# Designing a minibinder against a YdhG-like domain

The target is a YdhG-like domain-containing protein from the Bacteroidota/Chlorobiota group.

Target sequence: MMSYFKCEIFSQKLYPKLISGSIKSMKKTTTKLSDKELVTAHIQNLESGLQKVIEAIRQSILSTDKEIGERIKWNNPSFYYTGEMKEFDPKEFKRELIIMNLFKNRIMLVFPSGAKVNDKSGLLEGEYKDGRRITVFKDIEDFKAKEKQLKKIIKDWLKLIEK

Starting binder: QDEDIEEAFFEFQQAVFNVMFAIDEVFDELIEEAGEEGREELEALQEEVQKEVTEEMEEEFEEFLEELEQ

Co-folded model of the target and the binder:
């Protein structure tokens, strides 16, 4: 499958700006927002129809286990394991459960370690070599139809964590 | 044709993921070298860089989609 946007955009247009230091530094705001508040604000900036779907998915993920935390990662809501875990190489996606990949009204959930989960439902898609898997929701009805499978995948993933 | 458009969206969303991961790796090294003193500024810069890169990639992808409509 051909990718039009891999490293070419980054290497030719944006990486030189990063290396040169030409991107203006941003001051930290005087108001410190929690991760919960940041995710809430991000969702509130989405199109109104999308807000309800993303909020429903957010609450479903968080309610699956008390040790699931949330934060903004890569300009989208993401969810990670907050509990005790064996020491690991910081370059590995050991804590990351789900990273949302939102573009327009397209709702993709990326599971960085999805290949490790034995998903019998078929919800997890892709055969990426780095082990990531994905699922896509068309709308809130599609999410509701798949919610039980999503929660099972999350619970199965949590069982794989080495403590 | 509709399948080609869907695949283009999928590829684009995965390209964004790959680029964000690469930026993380660069900044993780910078933050580790800077230690505690430089961490907050580098984290703020990383957030700004990832936002600007995403917006640029989205603008270019939208131009690509408009060209397909011609």
């Amino acid at each position: 499958m051909m990718s039009y946007f891999k490293c070419e955009i980054f290497s030719q247009k944006l990486y030189p700006k990063l290396i040169s230091g030409s991107i203006k530094s941003m001051k930290k705001t005087t108001t410190k927002l929690s991760d919960k508040e940041l995710v809430t604000a991000h969702i509130q900036n989405l199109e109104s129809g999308l807000q309800k779907v993303i909020e429903a998915i957010r609450q479903s993920i968080l309610s699956t286990d008390k040790e699931i935390g949330e934060r903004i990662k890569w300009n989208n809501p993401s969810f990670y394991y907050t509990g005790e875990m064996k020491e690991f190489d910081p370059k590995e996606f050991k804590r990351e459960l789900i990273i949302m990949n939102l573009f327009k009204n397209r709702i993709m959930l990326v599971f960085p370690s999805g290949a490790k989960v034995n998903d019998k439902s078929g919800l997890l898609e892709g055969e990426y070599k780095d082990g990531r898997r994905i699922t896509v929701f068309k709308d809130i009805e599609d999410f509701k139809a798949k919610e039980k499978q999503l929660k099972k995948i999350i619970k199965d993933w949590l069982k794989l964590i080495e403590k | 044709q509709d399948e080609d458009i869907e695949e283009a969206f999928f590829e684009f969303q995965q390209a964004v993921f790959n680029v964000m991961f690469a930026i993380d790796e660069v900044f993780d090294e910078l933050i580790e070298e800077a230690g505690e003193e430089g961490r907050e500024e580098l984290e703020a810069l990383q957030e700004e860089v990832q936002k600007e890169v995403t917006e640029e990639m989205e603008e270019e992808f939208e131009e690509f989609l408009e060209e397909l409509e011609q």

All structures here are modelled, and every effect on binding is a prediction drawn from them, not a measurement.

## Binder helix 1 beside target Trp74

Introducing F21K is predicted to raise binding to the target. The binder's Phe21 lies against target Trp74 and Phe93. Lysine gives up Phe93, keeps Trp74 and forms a salt bridge with target Asp130, suggesting that a polar group suits this edge of the aromatic patch. This mutant becomes the running best.

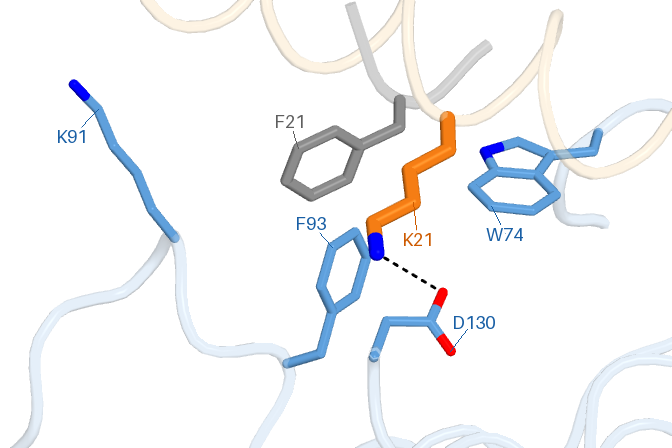
F21K near target Trp74, Phe93 and Asp130, with the old side chain gray, the new one orange and target residues blue. Throughout, dashed lines are the polar contacts of just the one model drawn; the description keeps to bonds found in a majority of the models.

The sequence containing M20G is expected to bind more loosely. Glycine makes a backbone hydrogen bond to target Trp74, but that apparently does not repay the loss of methionine's packing on the ring. Glycine also tends to destabilize helices.

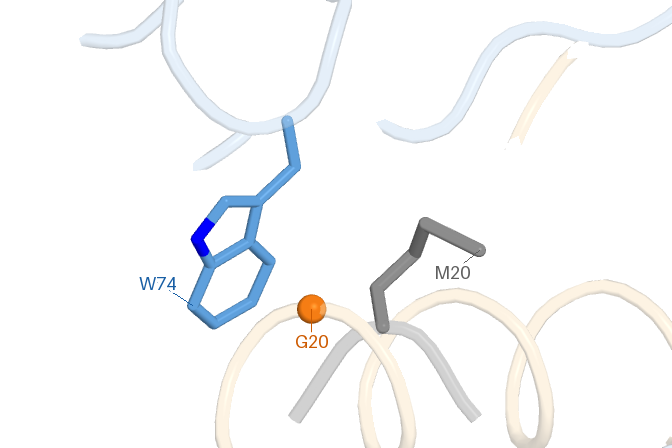
M20G beside target Trp74.

## Around target Asn101 and Arg132

The mutant with E6W, Q13M, Q14L and E60V is likely a looser binder than the running best. Binder positions 6 and 13 lose a salt bridge and a hydrogen bond, respectively, to target Arg106, and position 14 loses its hydrogen bond to target Arg132. Hydrophobic replacements may serve these arginines poorly.

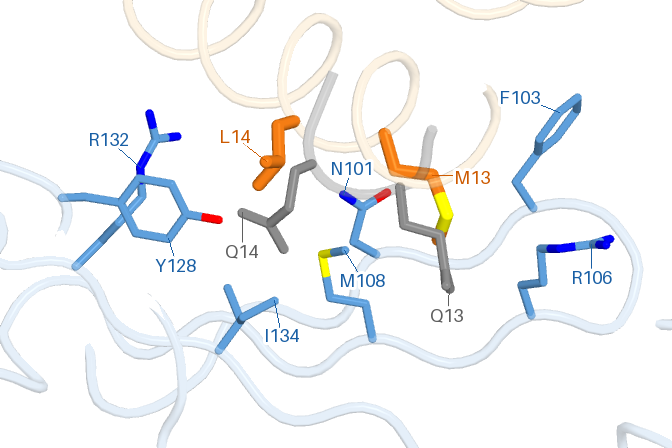
Q13M and Q14L among target Asn101, Arg106, Tyr128 and Arg132.

Introducing Q13N, Q14Y and F17R should, by prediction, lower binding sharply. The binder's shorter Asn13 hardly reaches target Asn101, to which glutamine was hydrogen-bonded. Binder Arg17 keeps target Trp74 but loses Val110 and Arg132, plausibly because a positive charge is unwelcome beside them. The binder also shifts on the target.

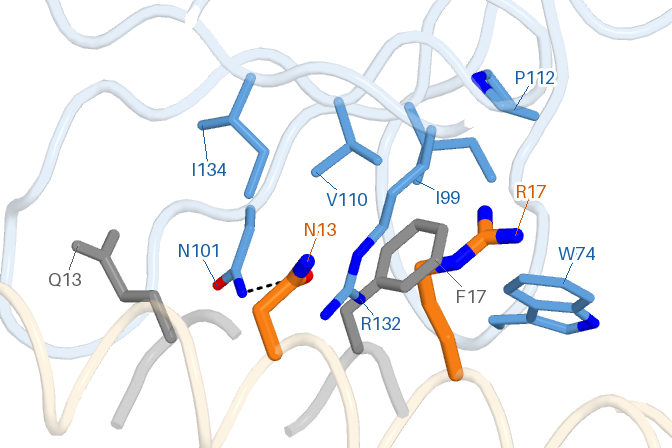
F17R and Q13N near target Trp74, Asn101, Val110 and Arg132.

The sequence containing N18R, L45M, E56D and E60D binds more loosely in the model. Binder Asn18 hydrogen-bonds to target Arg132, whereas arginine puts like charges together. On helix 2, Met45 adds target Met26 and the aspartates pair with target Lys17 and Lys13, evidently without compensating.

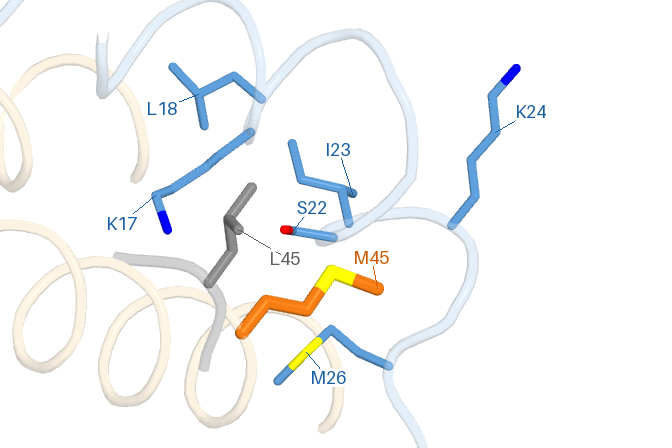
L45M near target Ile23 and Met26.

The mutant with Q14E, F17A and N18Y is likely far looser than the running best. Binder Glu14 gains salt bridges to target Lys6 and Arg132, but the small Ala17 loses target Val110. The binder moves, and its Gln13 lets go of target Asn101. Added ion pairs may be no substitute for a ring at position 17.

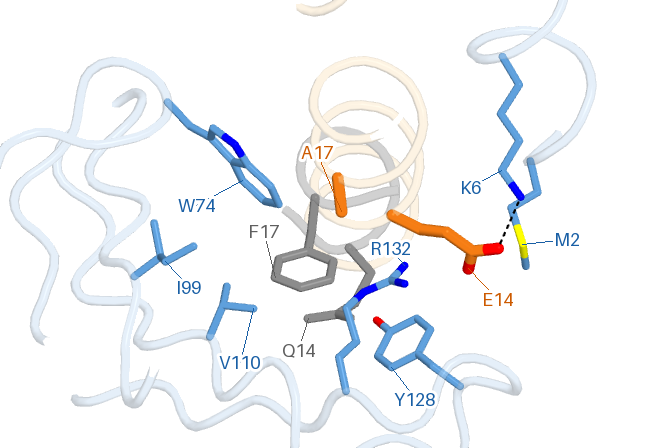
Q14E and F17A near target Lys6, Trp74, Val110 and Arg132.

## Binder helix 2 and the flanks of helix 1

Introducing E6M, Q14L, F27W and L45F is predicted to lower binding greatly. Binder Phe45 adds target Leu18, but Trp27 loses phenylalanine's contact with target Leu14. Met6 and Leu14 of the binder cannot keep the polar links to target Arg106 and Arg132, so the cost may be spread over several sites.

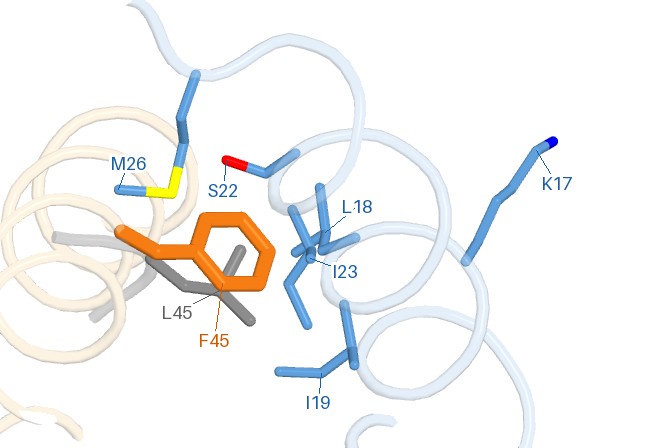
L45F near target Leu18 and Ile23.

The sequence containing E6D, Q50G, V53W and M57Y is expected to bind much more loosely. Binder Asp6 preserves the salt bridge to target Arg106. On helix 2, however, Trp53 trades target Ile9 for Leu14 and Lys17, while Tyr57 loses methionine's contact with target Phe5. The rings may be too bulky to sit as their predecessors do.

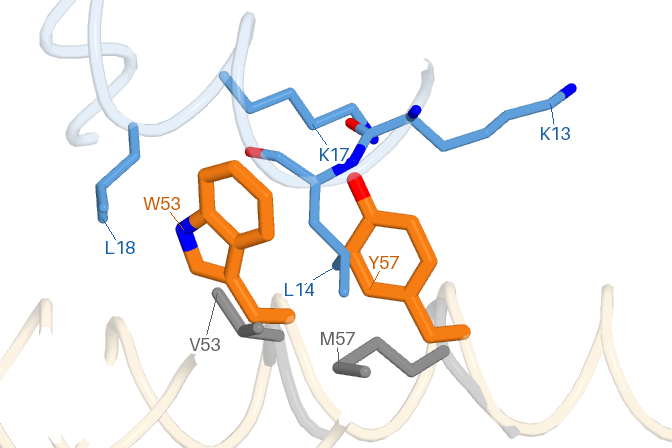
V53W and M57Y near target Leu14 and Lys17, with the old binder laid onto the new pose.

The M20T mutant is likely looser than the running best. Threonine still touches target Trp74, so the contacts say little about why. Its short, branched side chain may cover the ring less well than methionine, and it is less favorable in a helix.

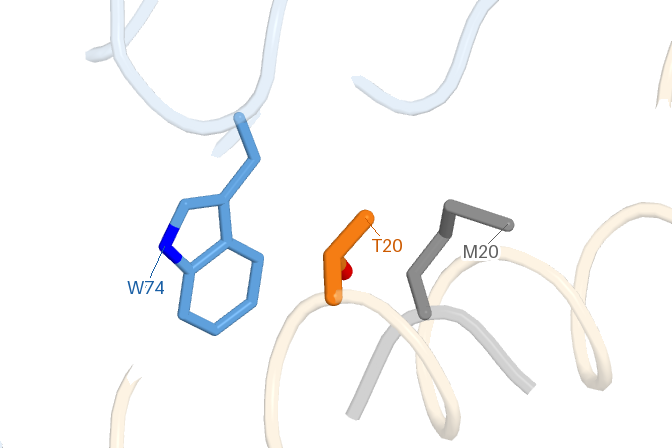
M20T beside target Trp74.

Introducing E6R, L45Y and M57F lowers predicted binding. Reversing the charge at binder position 6 swaps target Arg106 for Glu125. Binder Tyr45 leaves target Ile23, and Phe57 moves from target Phe5 to Ile9. The whole binder shifts, and its Lys21 separates from target Asp130.

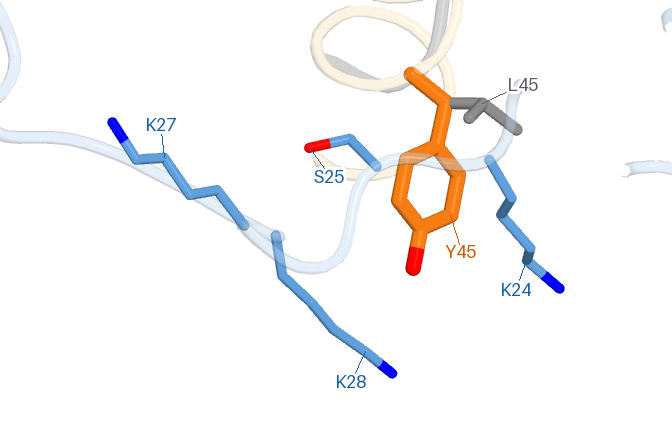
L45Y near target Lys24, with the old binder laid onto the new pose.

## Target Trp74, Asn75 and Phe103

The sequence containing K21H is expected to bind about as tightly as the running best. In a shifted pose, histidine lies against target Trp74 and Phe93 with no salt bridge to Asp130. That bridge therefore seems dispensable, and polarity may be the advantage both residues have over phenylalanine. Binder Lys21 stays.

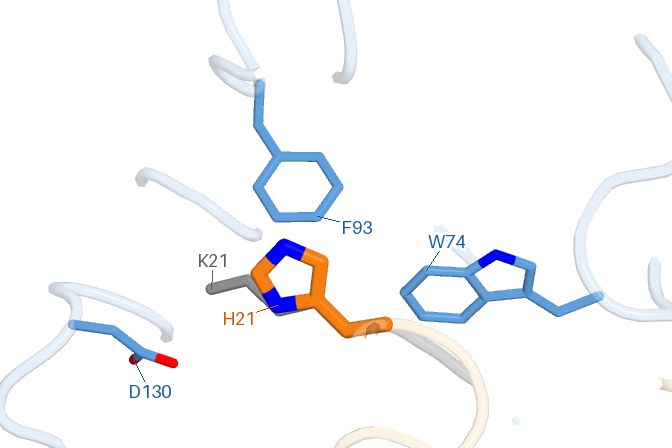
K21H near target Trp74, Phe93 and Asp130.

The mutant with Q13D, V16F and Q50D is likely tighter than the running best. Binder Asp13 hydrogen-bonds to target Asn101 and takes over the salt bridge to Arg106 from binder Glu6. Where Val16 has no steady contact, the binder's larger Phe16 reaches target Trp74, and its Asp50 settles against the same residue. No change can be credited alone, and all three are carried forward.

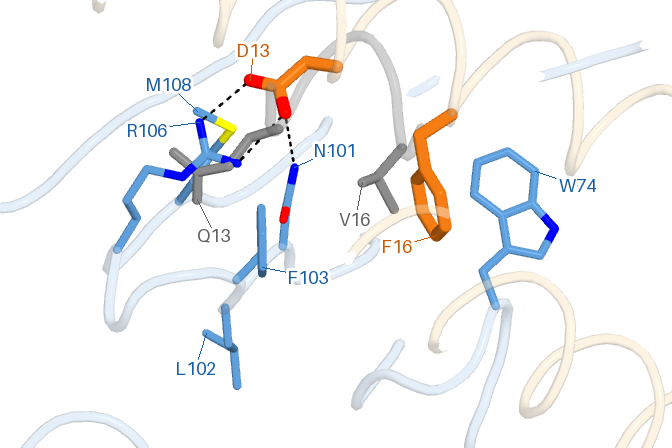
Q13D and V16F near target Trp74, Asn101 and Arg106.

Introducing F10E, F12L, M20V and M57V is predicted to lower binding sharply. Binder Leu12 and Val20 keep their partners, but Glu10 loses target Tyr128 and Val57 loses target Phe5 and Ile9. Binder Phe17 also leaves target Trp74. Reduced hydrophobic packing is a plausible cause.

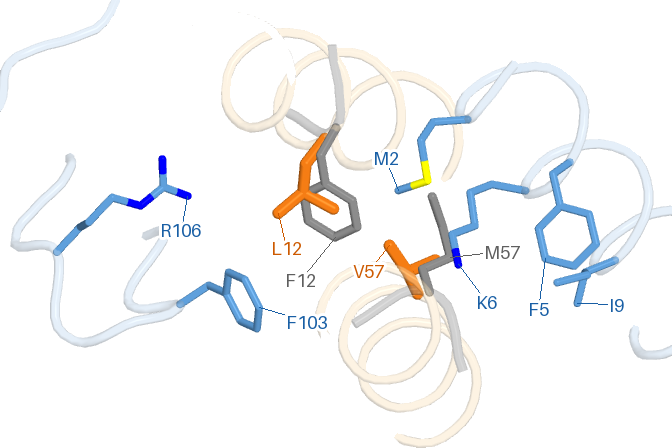
M57V and F12L near target Phe5, Ile9 and Phe103.

The sequence containing T54V binds with essentially unchanged tightness in the model. Both residues rest against target Asn75 and have nearly the same shape, so threonine's hydroxyl seems to add little here. Binder Thr54 is retained.

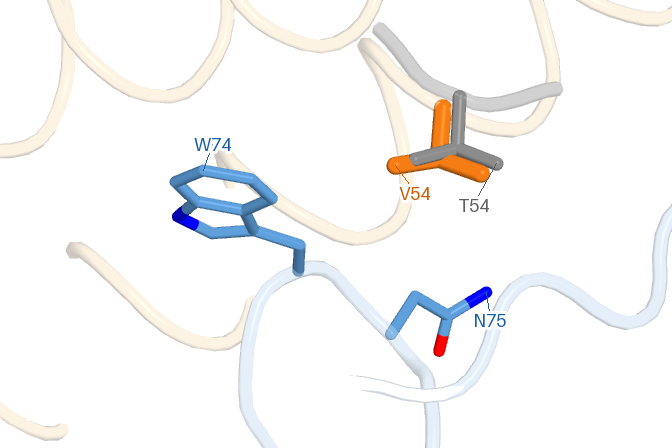
T54V near target Trp74 and Asn75.

The mutant with F12Y, F17Y, M20G and F61Y is likely tighter than the running best. Binder Tyr12 and Tyr61 stay on target Phe103, while Tyr17 keeps phenylalanine's partners and adds target Phe93. Binder Gly20 makes its backbone hydrogen bond to target Trp74, and Phe16 extends to target Asn76 and Ile99.

M20G alone was unfavorable earlier. Binder Phe16 may now supply the packing that methionine provided, or the tyrosines may simply outweigh a cost. All four changes join the running best.

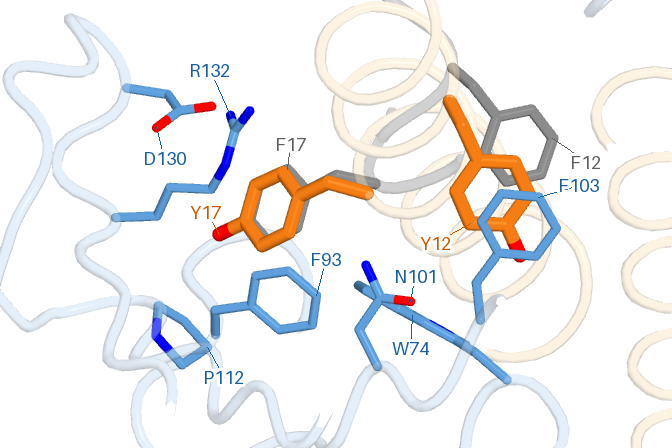
F17Y and F12Y near target Trp74, Phe93 and Phe103.

Introducing D13S, L45G and T54F is expected to leave binding about intact. Binder Ser13 loses the links to target Asn101 and Arg106, but as the pose shifts, binder Glu6 recovers Arg106 and Phe54 packs against target Trp74 and Asn75. Binder Leu45 has little contact to lose. Gains and losses may cancel, and the running best stands.

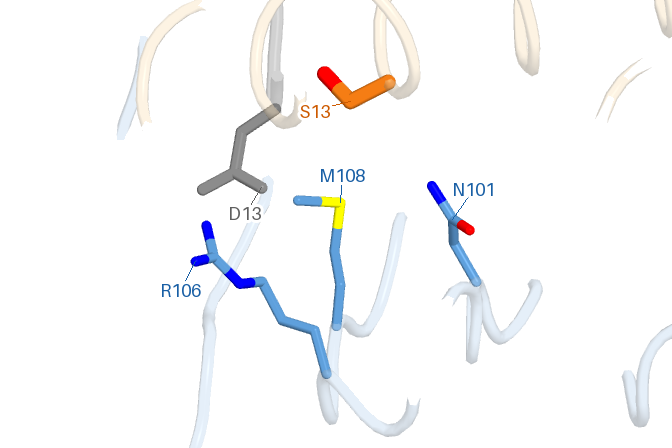
D13S near target Asn101, Arg106 and Met108.

The sequence containing Y12K, K21M and L45Y is predicted to bind more loosely. Binder Lys12 and Met21 still touch target Phe103 and Trp74, and Tyr45 meets target Leu18. However, binder Tyr17 loses target Phe93, Pro112 and Asp130, which may account for the decline.

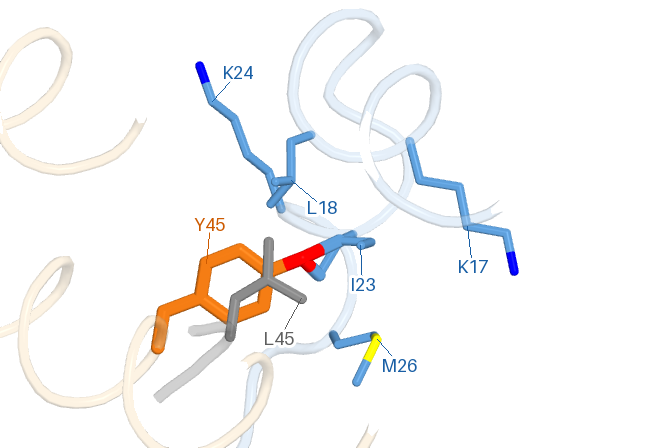
L45Y near target Lys17, Leu18 and Met26.

## What this target wants

The best design carries F12Y, Q13D, V16F, F17Y, M20G, F21K, Q50D and F61Y, and is predicted to bind far better than the starting binder.

Final binder: QDEDIEEAFFEYDQAFYNVGKAIDEVFDELIEEAGEEGREELEALQEEVDKEVTEEMEEEYEEFLEELEQ

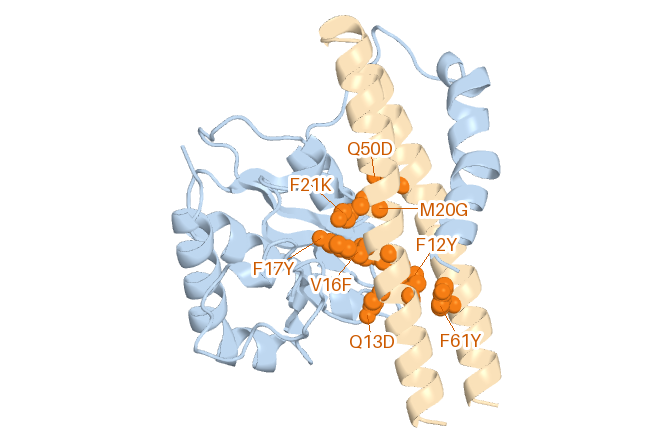
The final complex, with the target pale blue, the binder pale orange and side chains that differ from the start as orange spheres.

The predictions favor a binder that surrounds target Trp74, with aromatic rings at binder positions 16 and 17, a polar residue such as lysine or histidine at 21, and Asp24 bridging to target Lys73. At binder position 20, methionine beats glycine or threonine as single changes, and glycine succeeds only alongside Phe16 and the new tyrosines.

They also favor aromatics at binder positions 9, 12 and 61 against target Phe103, an acid at 13 or 6 for target Arg106, and a hydrogen-bonding residue such as Gln14 for target Arg132. On helix 2, the moderately sized Val53 and Met57 cover target Ile9 and Phe5, while position 54 appears tolerant.

Avoid alanine or arginine at binder position 17, positive charge beside target Arg132, hydrophobic replacements for the arginines' polar partners, and bulky rings at binder positions 53 and 57. These warnings come from mutants with several changes, so each remains an inference.